# Mutating a minibinder against a thioredoxin family protein

The target is a thioredoxin family protein from an unclassified Methyloversatilis, possibly a single domain of it.

Target sequence: MAKEWTVFVLCAEWCGVCRAFQPACQSFVQANPEVGLYWIDIEDEADRLGSLEVETFPTIAIARGADPVFFGPMKPDMRQIESLMNARQDKAWCSEEGGQWVRALMEAFTRSDDGKC

Starting binder, 82 residues: SIFTKKLTAAQVKAIFKRELGKKYTVDERELDMLLVKYDTAGDGKLTFKEIKKIVQHYNDKYHNPKIMRAIFKSARDALRAQ

Predicted structure:
């Protein structure tokens, strides 16, 4: 079953801001079962990320269902992410290029055979 | 996969000296100590994960993500070439 919300947190273990943010991400997911959150270490996942360049940490991507909602740098604060999910929006808060990156992340990380026999 | 391969301490040292040296004076004694510290197998080689610990040290010191990413690019290239 697809989650209503998907959140990608693009980070790196060697970055102190990222390490400090990870527990808040884990707590948020536990409290919000309708959200699929992927904390991605850009060094570990370089091959799956392809040509995506992350210049600022954290960089956040958000989708609702299959639709891109947000792509860009953000303060390491889940309240900003919650605010975006609670907002009533007719249009995405990202460029066309940002939307293409959200779709690529969805393809790379959320397609899974896990649980198949 | 790069996660099953290692680089020698000499290879890792050369990468760090080159990339850090673009902007900083490299303290080779410090770098030598880190290469020994994170070689947990004691075989004169470092895994990708062990290299990440050294990068963490230098980013905590210099706060320069661009150089840290360049180090990782060089390390991945060297691991793939094996």

The target site combines an aromatic and an acidic surface. Trp14 lies in a loop between Glu13 and Cys15, with Arg19 on a nearby helix. Asp41, Glu43, Asp44 and Asp47 supply negative charge, and another loop runs from Glu53 to Phe57. The binder meets this site mainly through helices 3 and 4.

All structures and binding changes here are computed predictions, not measurements. Each step mutates the reference, the best design so far, and is compared with it.

## Step 1: F72K

Binder Phe72, on helix 4, rests against target Trp14 and Glu43. Lysine here is predicted to impair binding severely, so the starting design remains the reference. The variant cannot be placed confidently on the target. A charged tip probably suits the space beside Trp14 poorly, even with an acid nearby.

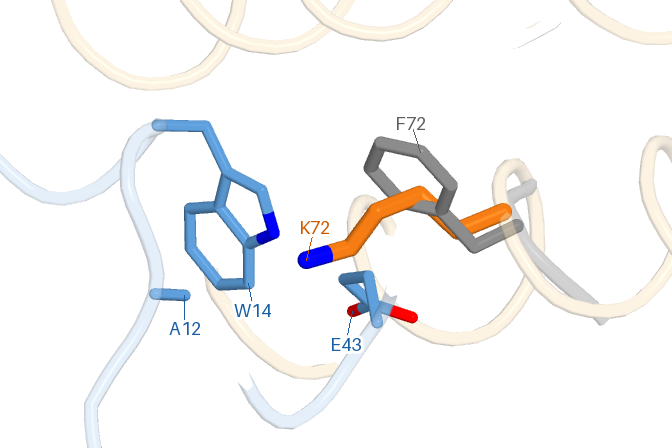
F72K overlaid on the earlier pose near target Trp14 and Glu43, with the old side chain gray, the new one orange and target residues blue. The close-ups each come from a single predicted structure, whose polar contacts are dashed; the description keeps to bonds found in a majority of the models.

## Step 2: F48W and P65I

Binder Phe48, on helix 3, touches target Glu43, while Pro65, on helix 4, touches target Trp14. The pair is predicted to improve binding and is carried forward. Trp48 keeps the Glu43 contact and adds a hydrogen bond to target Asp44, which a phenyl ring cannot donate. Ile65 reaches target Trp14 and Phe57, and binder Arg69 gains a salt bridge to target Glu43. Either mutation, or both, could be responsible.

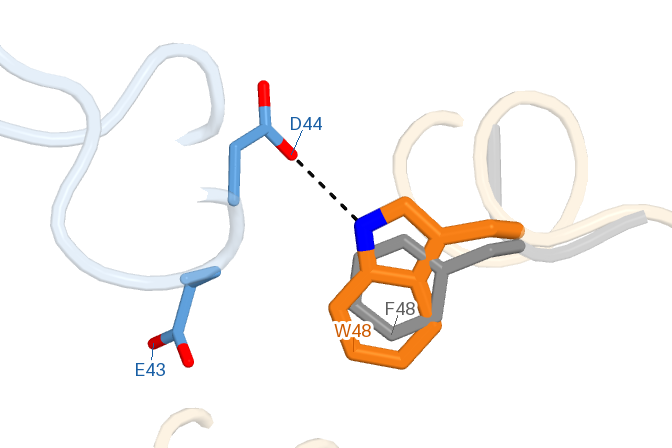
F48W beside target Glu43 and Asp44.

## Step 3: F3Y

Phe3, in a binder loop, lies against target Asp44. Tyrosine is predicted to be tolerated without benefit, and Phe3 stays. The new ring only grazes target Glu43, Asp44, Ala46 and Asp47, suggesting a peripheral position.

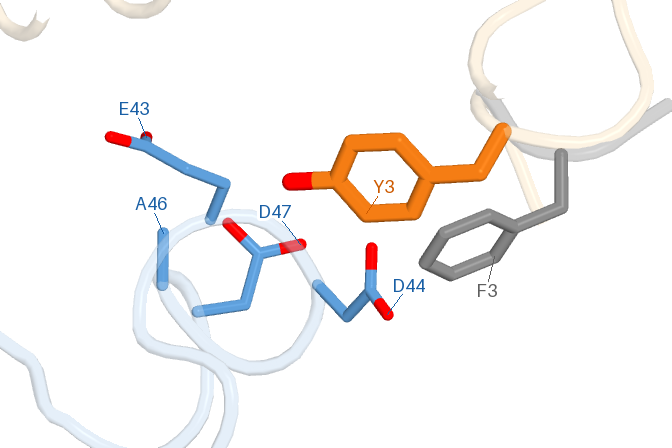
F3Y with target Glu43, Asp44, Ala46 and Asp47.

## Step 4: N59F

Binder Asn59, on helix 3, contacts target Trp14. Phenylalanine is predicted to boost binding and joins the reference. It touches both Trp14 and target Cys15, although binder Arg69 loses its own Trp14 contact. An aromatic ring likely covers this nonpolar patch better than a small polar amide.

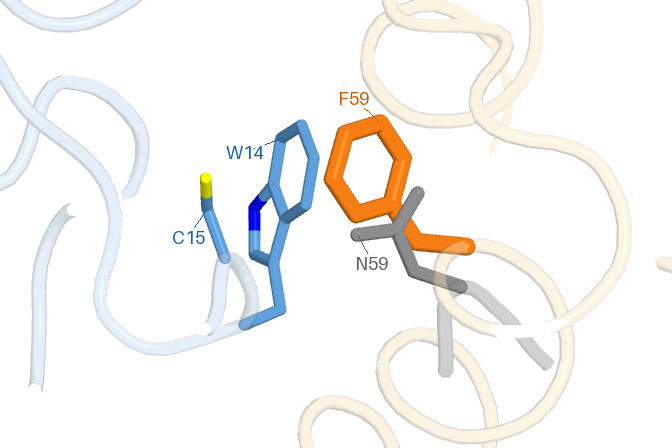
N59F beside target Trp14 and Cys15.

## Step 5: V55I and R69E

Binder Val55, on helix 3, touches target Trp14. Arg69, on helix 4, contacts target Ile42 and forms salt bridges with Glu43 and Glu53. Together the mutations are predicted to be highly damaging, and neither is kept. No reliable pose emerges. Repulsion between the new glutamate and the target's acids is plausible, but crowding by isoleucine cannot be excluded.

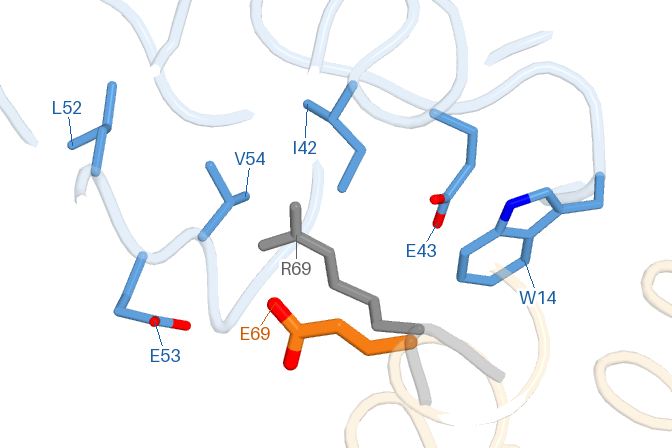
R69E overlaid on the earlier pose near target Ile42, Glu43 and Glu53.

## Step 6: W48Y and F72W

Binder Trp48 touches target Glu43 and hydrogen bonds to Asp44, while binder Phe72 meets target Trp14 and Glu43. This variant underperforms badly in silico and is dropped. Tyr48 retains only the hydrogen bond, and Trp72 only the Glu43 contact. Target Trp14 also loses binder Ile65 while gaining Lys52, and binder Arg76 loses a hydrogen bond to the Glu43 backbone. Tryptophan may be too bulky at 72, though the two effects cannot be separated.

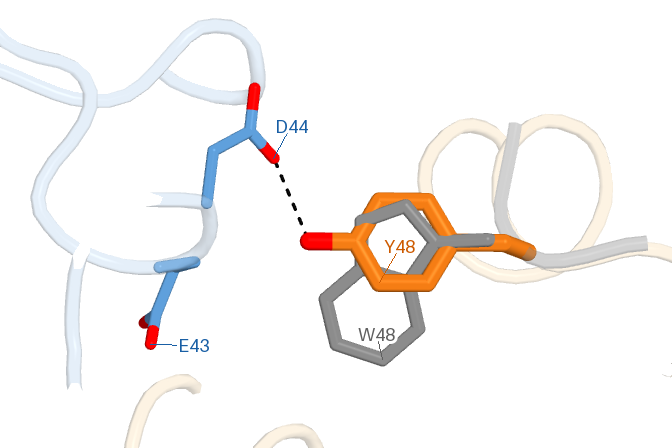
W48Y beside target Glu43 and Asp44.

## Step 7: F72Y and R80K

On binder helix 4, Phe72 contacts target Trp14 and Glu43, and Arg80 forms a salt bridge with target Asp47. These mutations are predicted to diminish binding sharply, leaving the reference unchanged. Both new residues keep the same partners, so the contacts do not explain the loss. Chemically conservative changes need not be neutral.

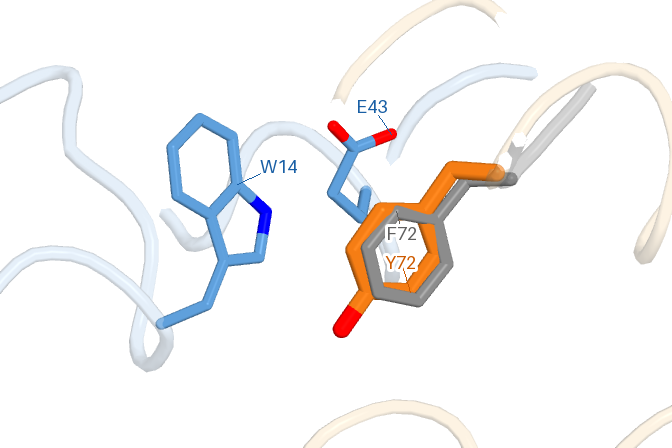
F72Y beside target Trp14 and Glu43.

## Step 8: R76K

Binder Arg76, on helix 4, holds target Glu43 through a salt bridge and a backbone hydrogen bond. Lysine is predicted to impair binding greatly and is discarded. It pairs with target Asp47 instead. Since the charge is unchanged, the cost may lie in where the side chain places it.

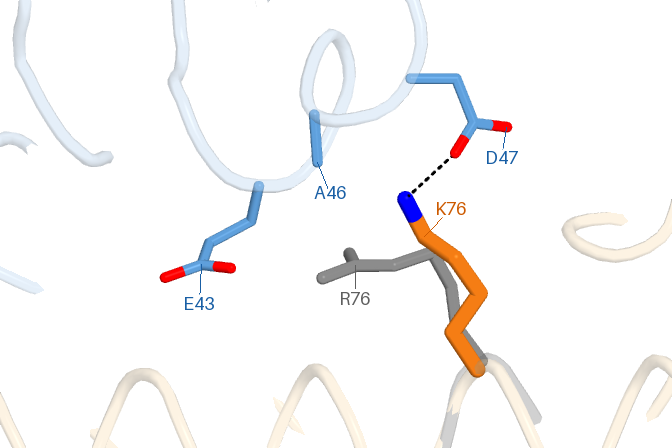
R76K with target Glu43, Ala46 and Asp47.

## Step 9: R69E and F72N

Binder Arg69 touches target Ile42 and bridges to Glu43 and Glu53, while binder Phe72 lies against target Trp14 and Glu43. The combination is predicted to be severely damaging, and the reference stands. Its placement on the target is uncertain. Facing acids with an acid and removing nonpolar cover from Trp14 could both contribute.

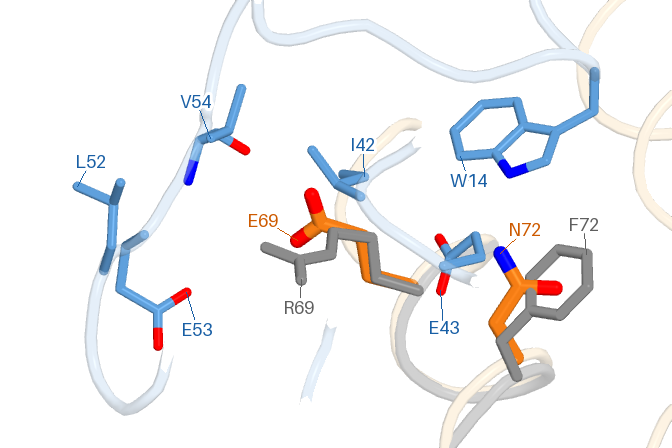
R69E and F72N overlaid on the earlier pose near target Trp14, Ile42, Glu43 and Glu53.

## Step 10: F72M

Binder Phe72 still sits against target Trp14 and Glu43. The methionine variant outperforms the reference in silico and replaces it. Met72 keeps both partners, while Trp14 regains contact with binder Arg69 and loses it with Ile65. A flexible nonpolar chain probably fits this space better than a rigid ring.

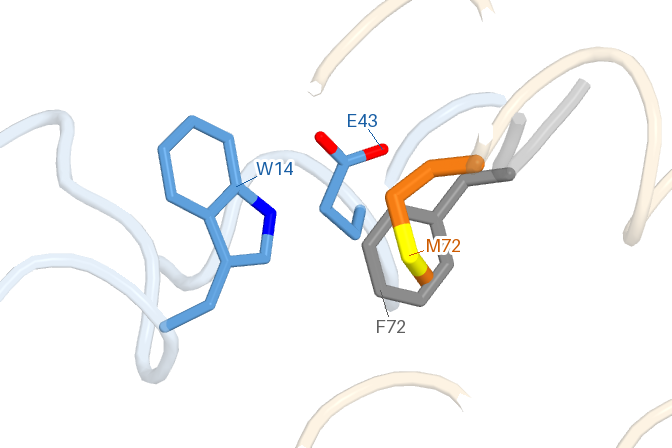
F72M beside target Trp14 and Glu43.

## Step 11: I65M

Binder Ile65 now lies along target Glu55, Thr56 and Phe57. Methionine leaves predicted binding about the same and is not adopted. It additionally reaches target Val54, and binder Arg69 gains packing against target Glu43. Extra contacts do not necessarily make a better design.

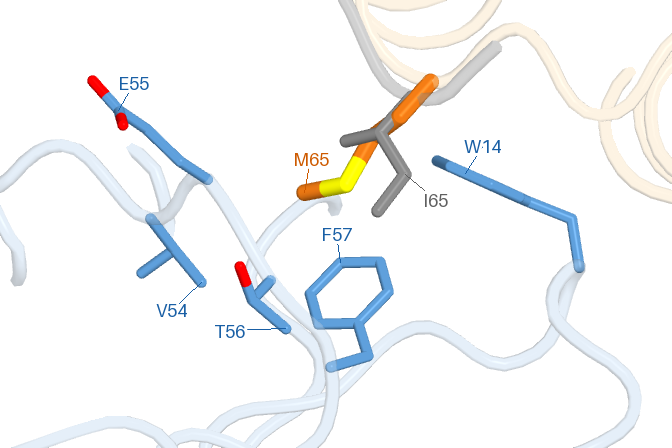
I65M with target Trp14 and the loop from Val54 to Phe57.

## Step 12: H63Q

His63, in a binder loop, has no lasting contact with the target. Glutamine is predicted to be neutral, and histidine remains. The new side chain finds no steady partner either, which likely explains the indifference.

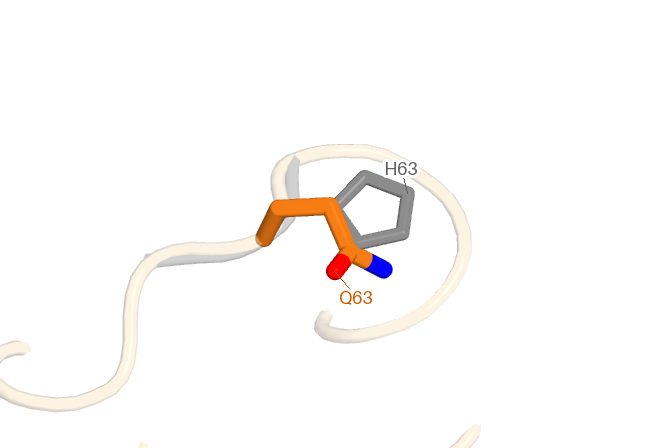
H63Q, with no target residue close enough to be drawn.

## Step 13: F59V and M72K

Binder Phe59 covers target Trp14 and Cys15, and binder Met72 meets target Trp14 and Glu43. The double mutant underperforms by a wide margin in silico and is set aside. It has no dependable pose. Both changes plausibly erode the nonpolar surroundings of Trp14. Lysine alone at 72 is damaging in the step 1 prediction, so the share due to valine is unknown.

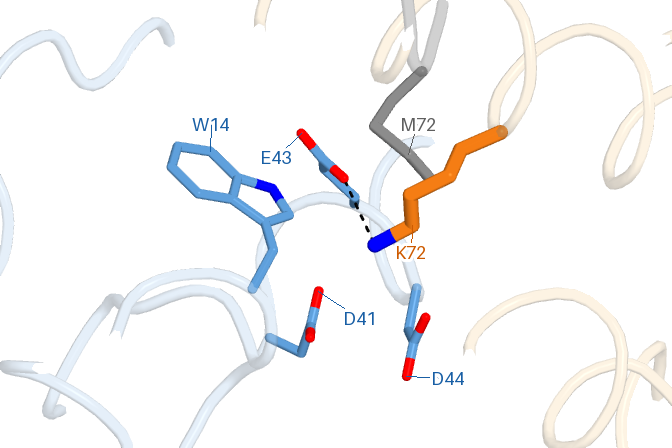
M72K with target Trp14, Asp41, Glu43 and Asp44.

## Step 14: W48R and Q56I

On binder helix 3, Trp48 contacts target Glu43 and Asp44, while Gln56 touches target Trp14 and hydrogen bonds to Arg19. The pair is predicted to diminish binding greatly and is not kept. Arg48 forms a salt bridge with Asp44 and a hydrogen bond to the Glu43 backbone, but Ile56 retains only Trp14.

Elsewhere, binder Lys52 trades its salt bridge to target Asp41 for contact with Trp14. Target Glu43 loses its salt bridge to binder Arg69 and its backbone bond to Arg76. These losses across the polar network may outweigh the new charge pair.

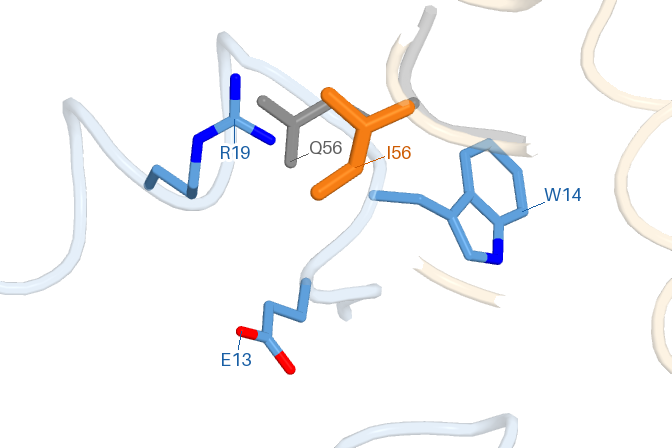
Q56I with target Glu13, Trp14 and Arg19.

## Step 15: M68S

Binder Met68, on helix 4, touches target Trp14. Serine is predicted to be tolerated, with no gain, so methionine stays. The much smaller residue still contacts Trp14, suggesting that side chain length matters little here.

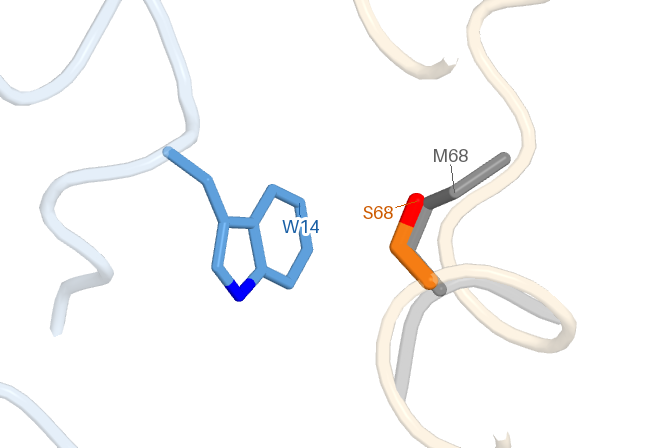
M68S beside target Trp14.

## Step 16: R69W

Binder Arg69 lies against target Trp14 and Ile42 and forms a salt bridge with Glu43. Tryptophan is predicted to impair binding, and arginine is retained. The ring keeps Trp14 and Ile42 and adds target Val54, Glu55 and Phe57, but the salt bridge disappears. Broader packing apparently does not replace positive charge beside this acidic surface.

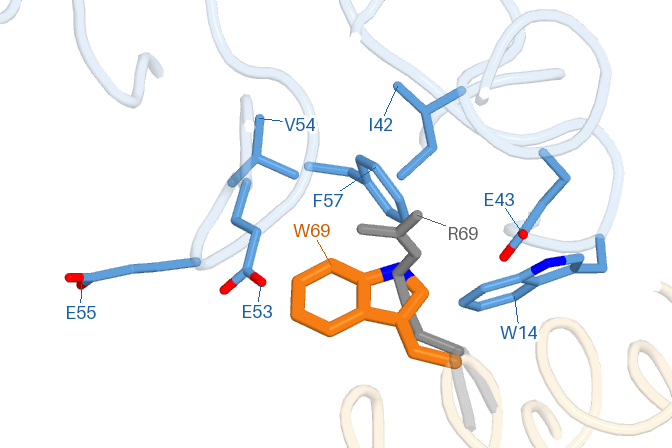
R69W with target Trp14, Ile42, Glu43, Val54, Glu55 and Phe57.

## Step 17: R76H

Binder Arg76 bonds to the side chain and backbone of target Glu43 and also touches Ala46. Histidine performs about equally in silico and is not carried forward. It only brushes target Glu43, Ala46 and Asp47. Losing the Glu43 bonds therefore cannot alone explain the lysine result in step 8, and the contacts leave the difference unresolved.

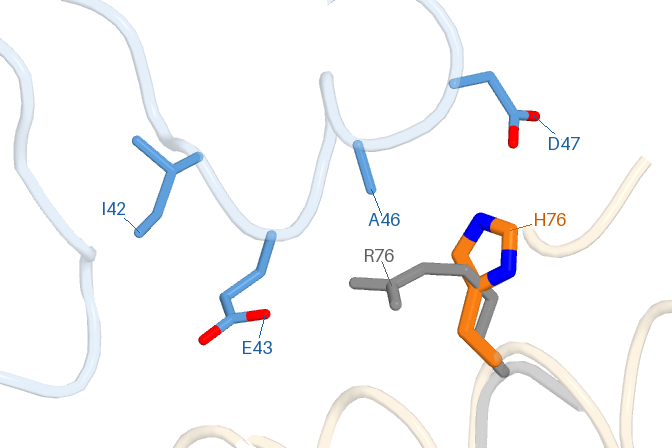
R76H with target Ile42, Glu43, Ala46 and Asp47.

## Step 18: I65V

Binder Ile65 contacts target Glu55, Thr56 and Phe57. Valine is predicted to make little difference, and isoleucine stays. The shorter chain loses Thr56 but keeps the other two. This loop seems to accept nonpolar partners of several sizes.

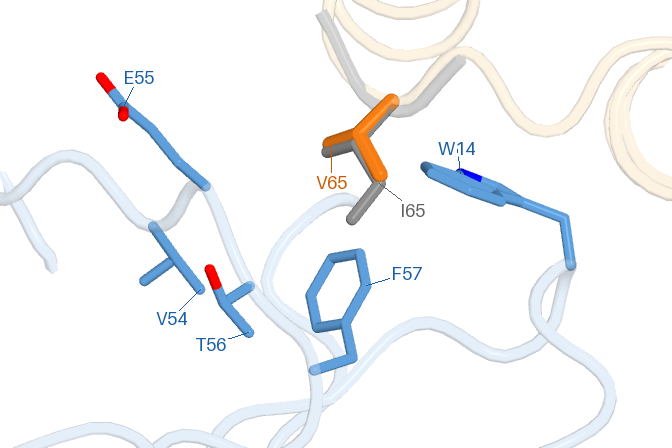
I65V with target Trp14 and the loop from Val54 to Phe57.

## The final design and what the target wants

The best design is the reference from step 10, carrying F48W, N59F, P65I and F72M. It far outperforms the starting binder in silico, and its interface is predicted with confidence.

Final sequence: SIFTKKLTAAQVKAIFKRELGKKYTVDERELDMLLVKYDTAGDGKLTWKEIKKIVQHYFDKYHNIKIMRAIMKSARDALRAQ

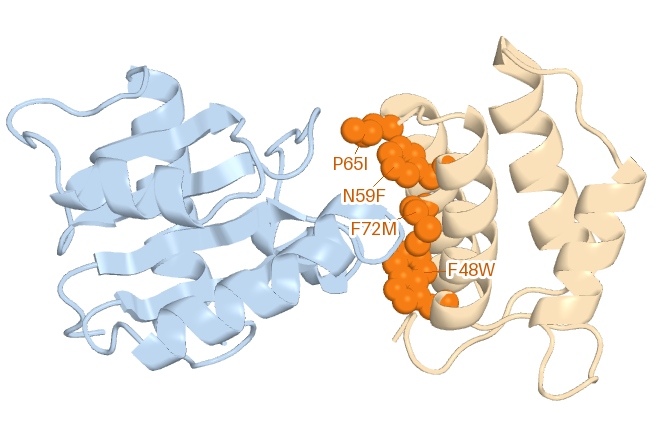
The final complex, with the target pale blue, the binder pale orange and side chains that differ from the start as orange spheres.

The predictions favor nonpolar cover around target Trp14. The clearest evidence is for phenylalanine at binder position 59 and methionine at 72, each advantageous as a single mutation. Binder Val55, Gln56 and Met68 also line this patch, although 68 accepts serine. Tryptophan at 48 and isoleucine at 65 are favored as a pair, and methionine or valine serves about equally at 65.

Around that center, the predictions favor positive charges and hydrogen bond donors facing the target's acids. Binder Arg69 pairs with target Glu43, as does Arg76, where histidine is tolerated. Binder Lys52 bridges to target Glu13, Asp41 and Asp44, binder Arg80 bridges to target Asp47, and binder Gln56 hydrogen bonds to target Arg19, though none of these three is tested alone.

The predictions disfavor lysine at binder positions 72 and 76 and tryptophan at 69. Glutamate at 69, and asparagine, tyrosine or tryptophan at 72, also look risky, as do W48R and Q56I, but that evidence comes only from double mutants. Overall, the favored binder fits nonpolar side chains around Trp14 while preserving the polar network beside it.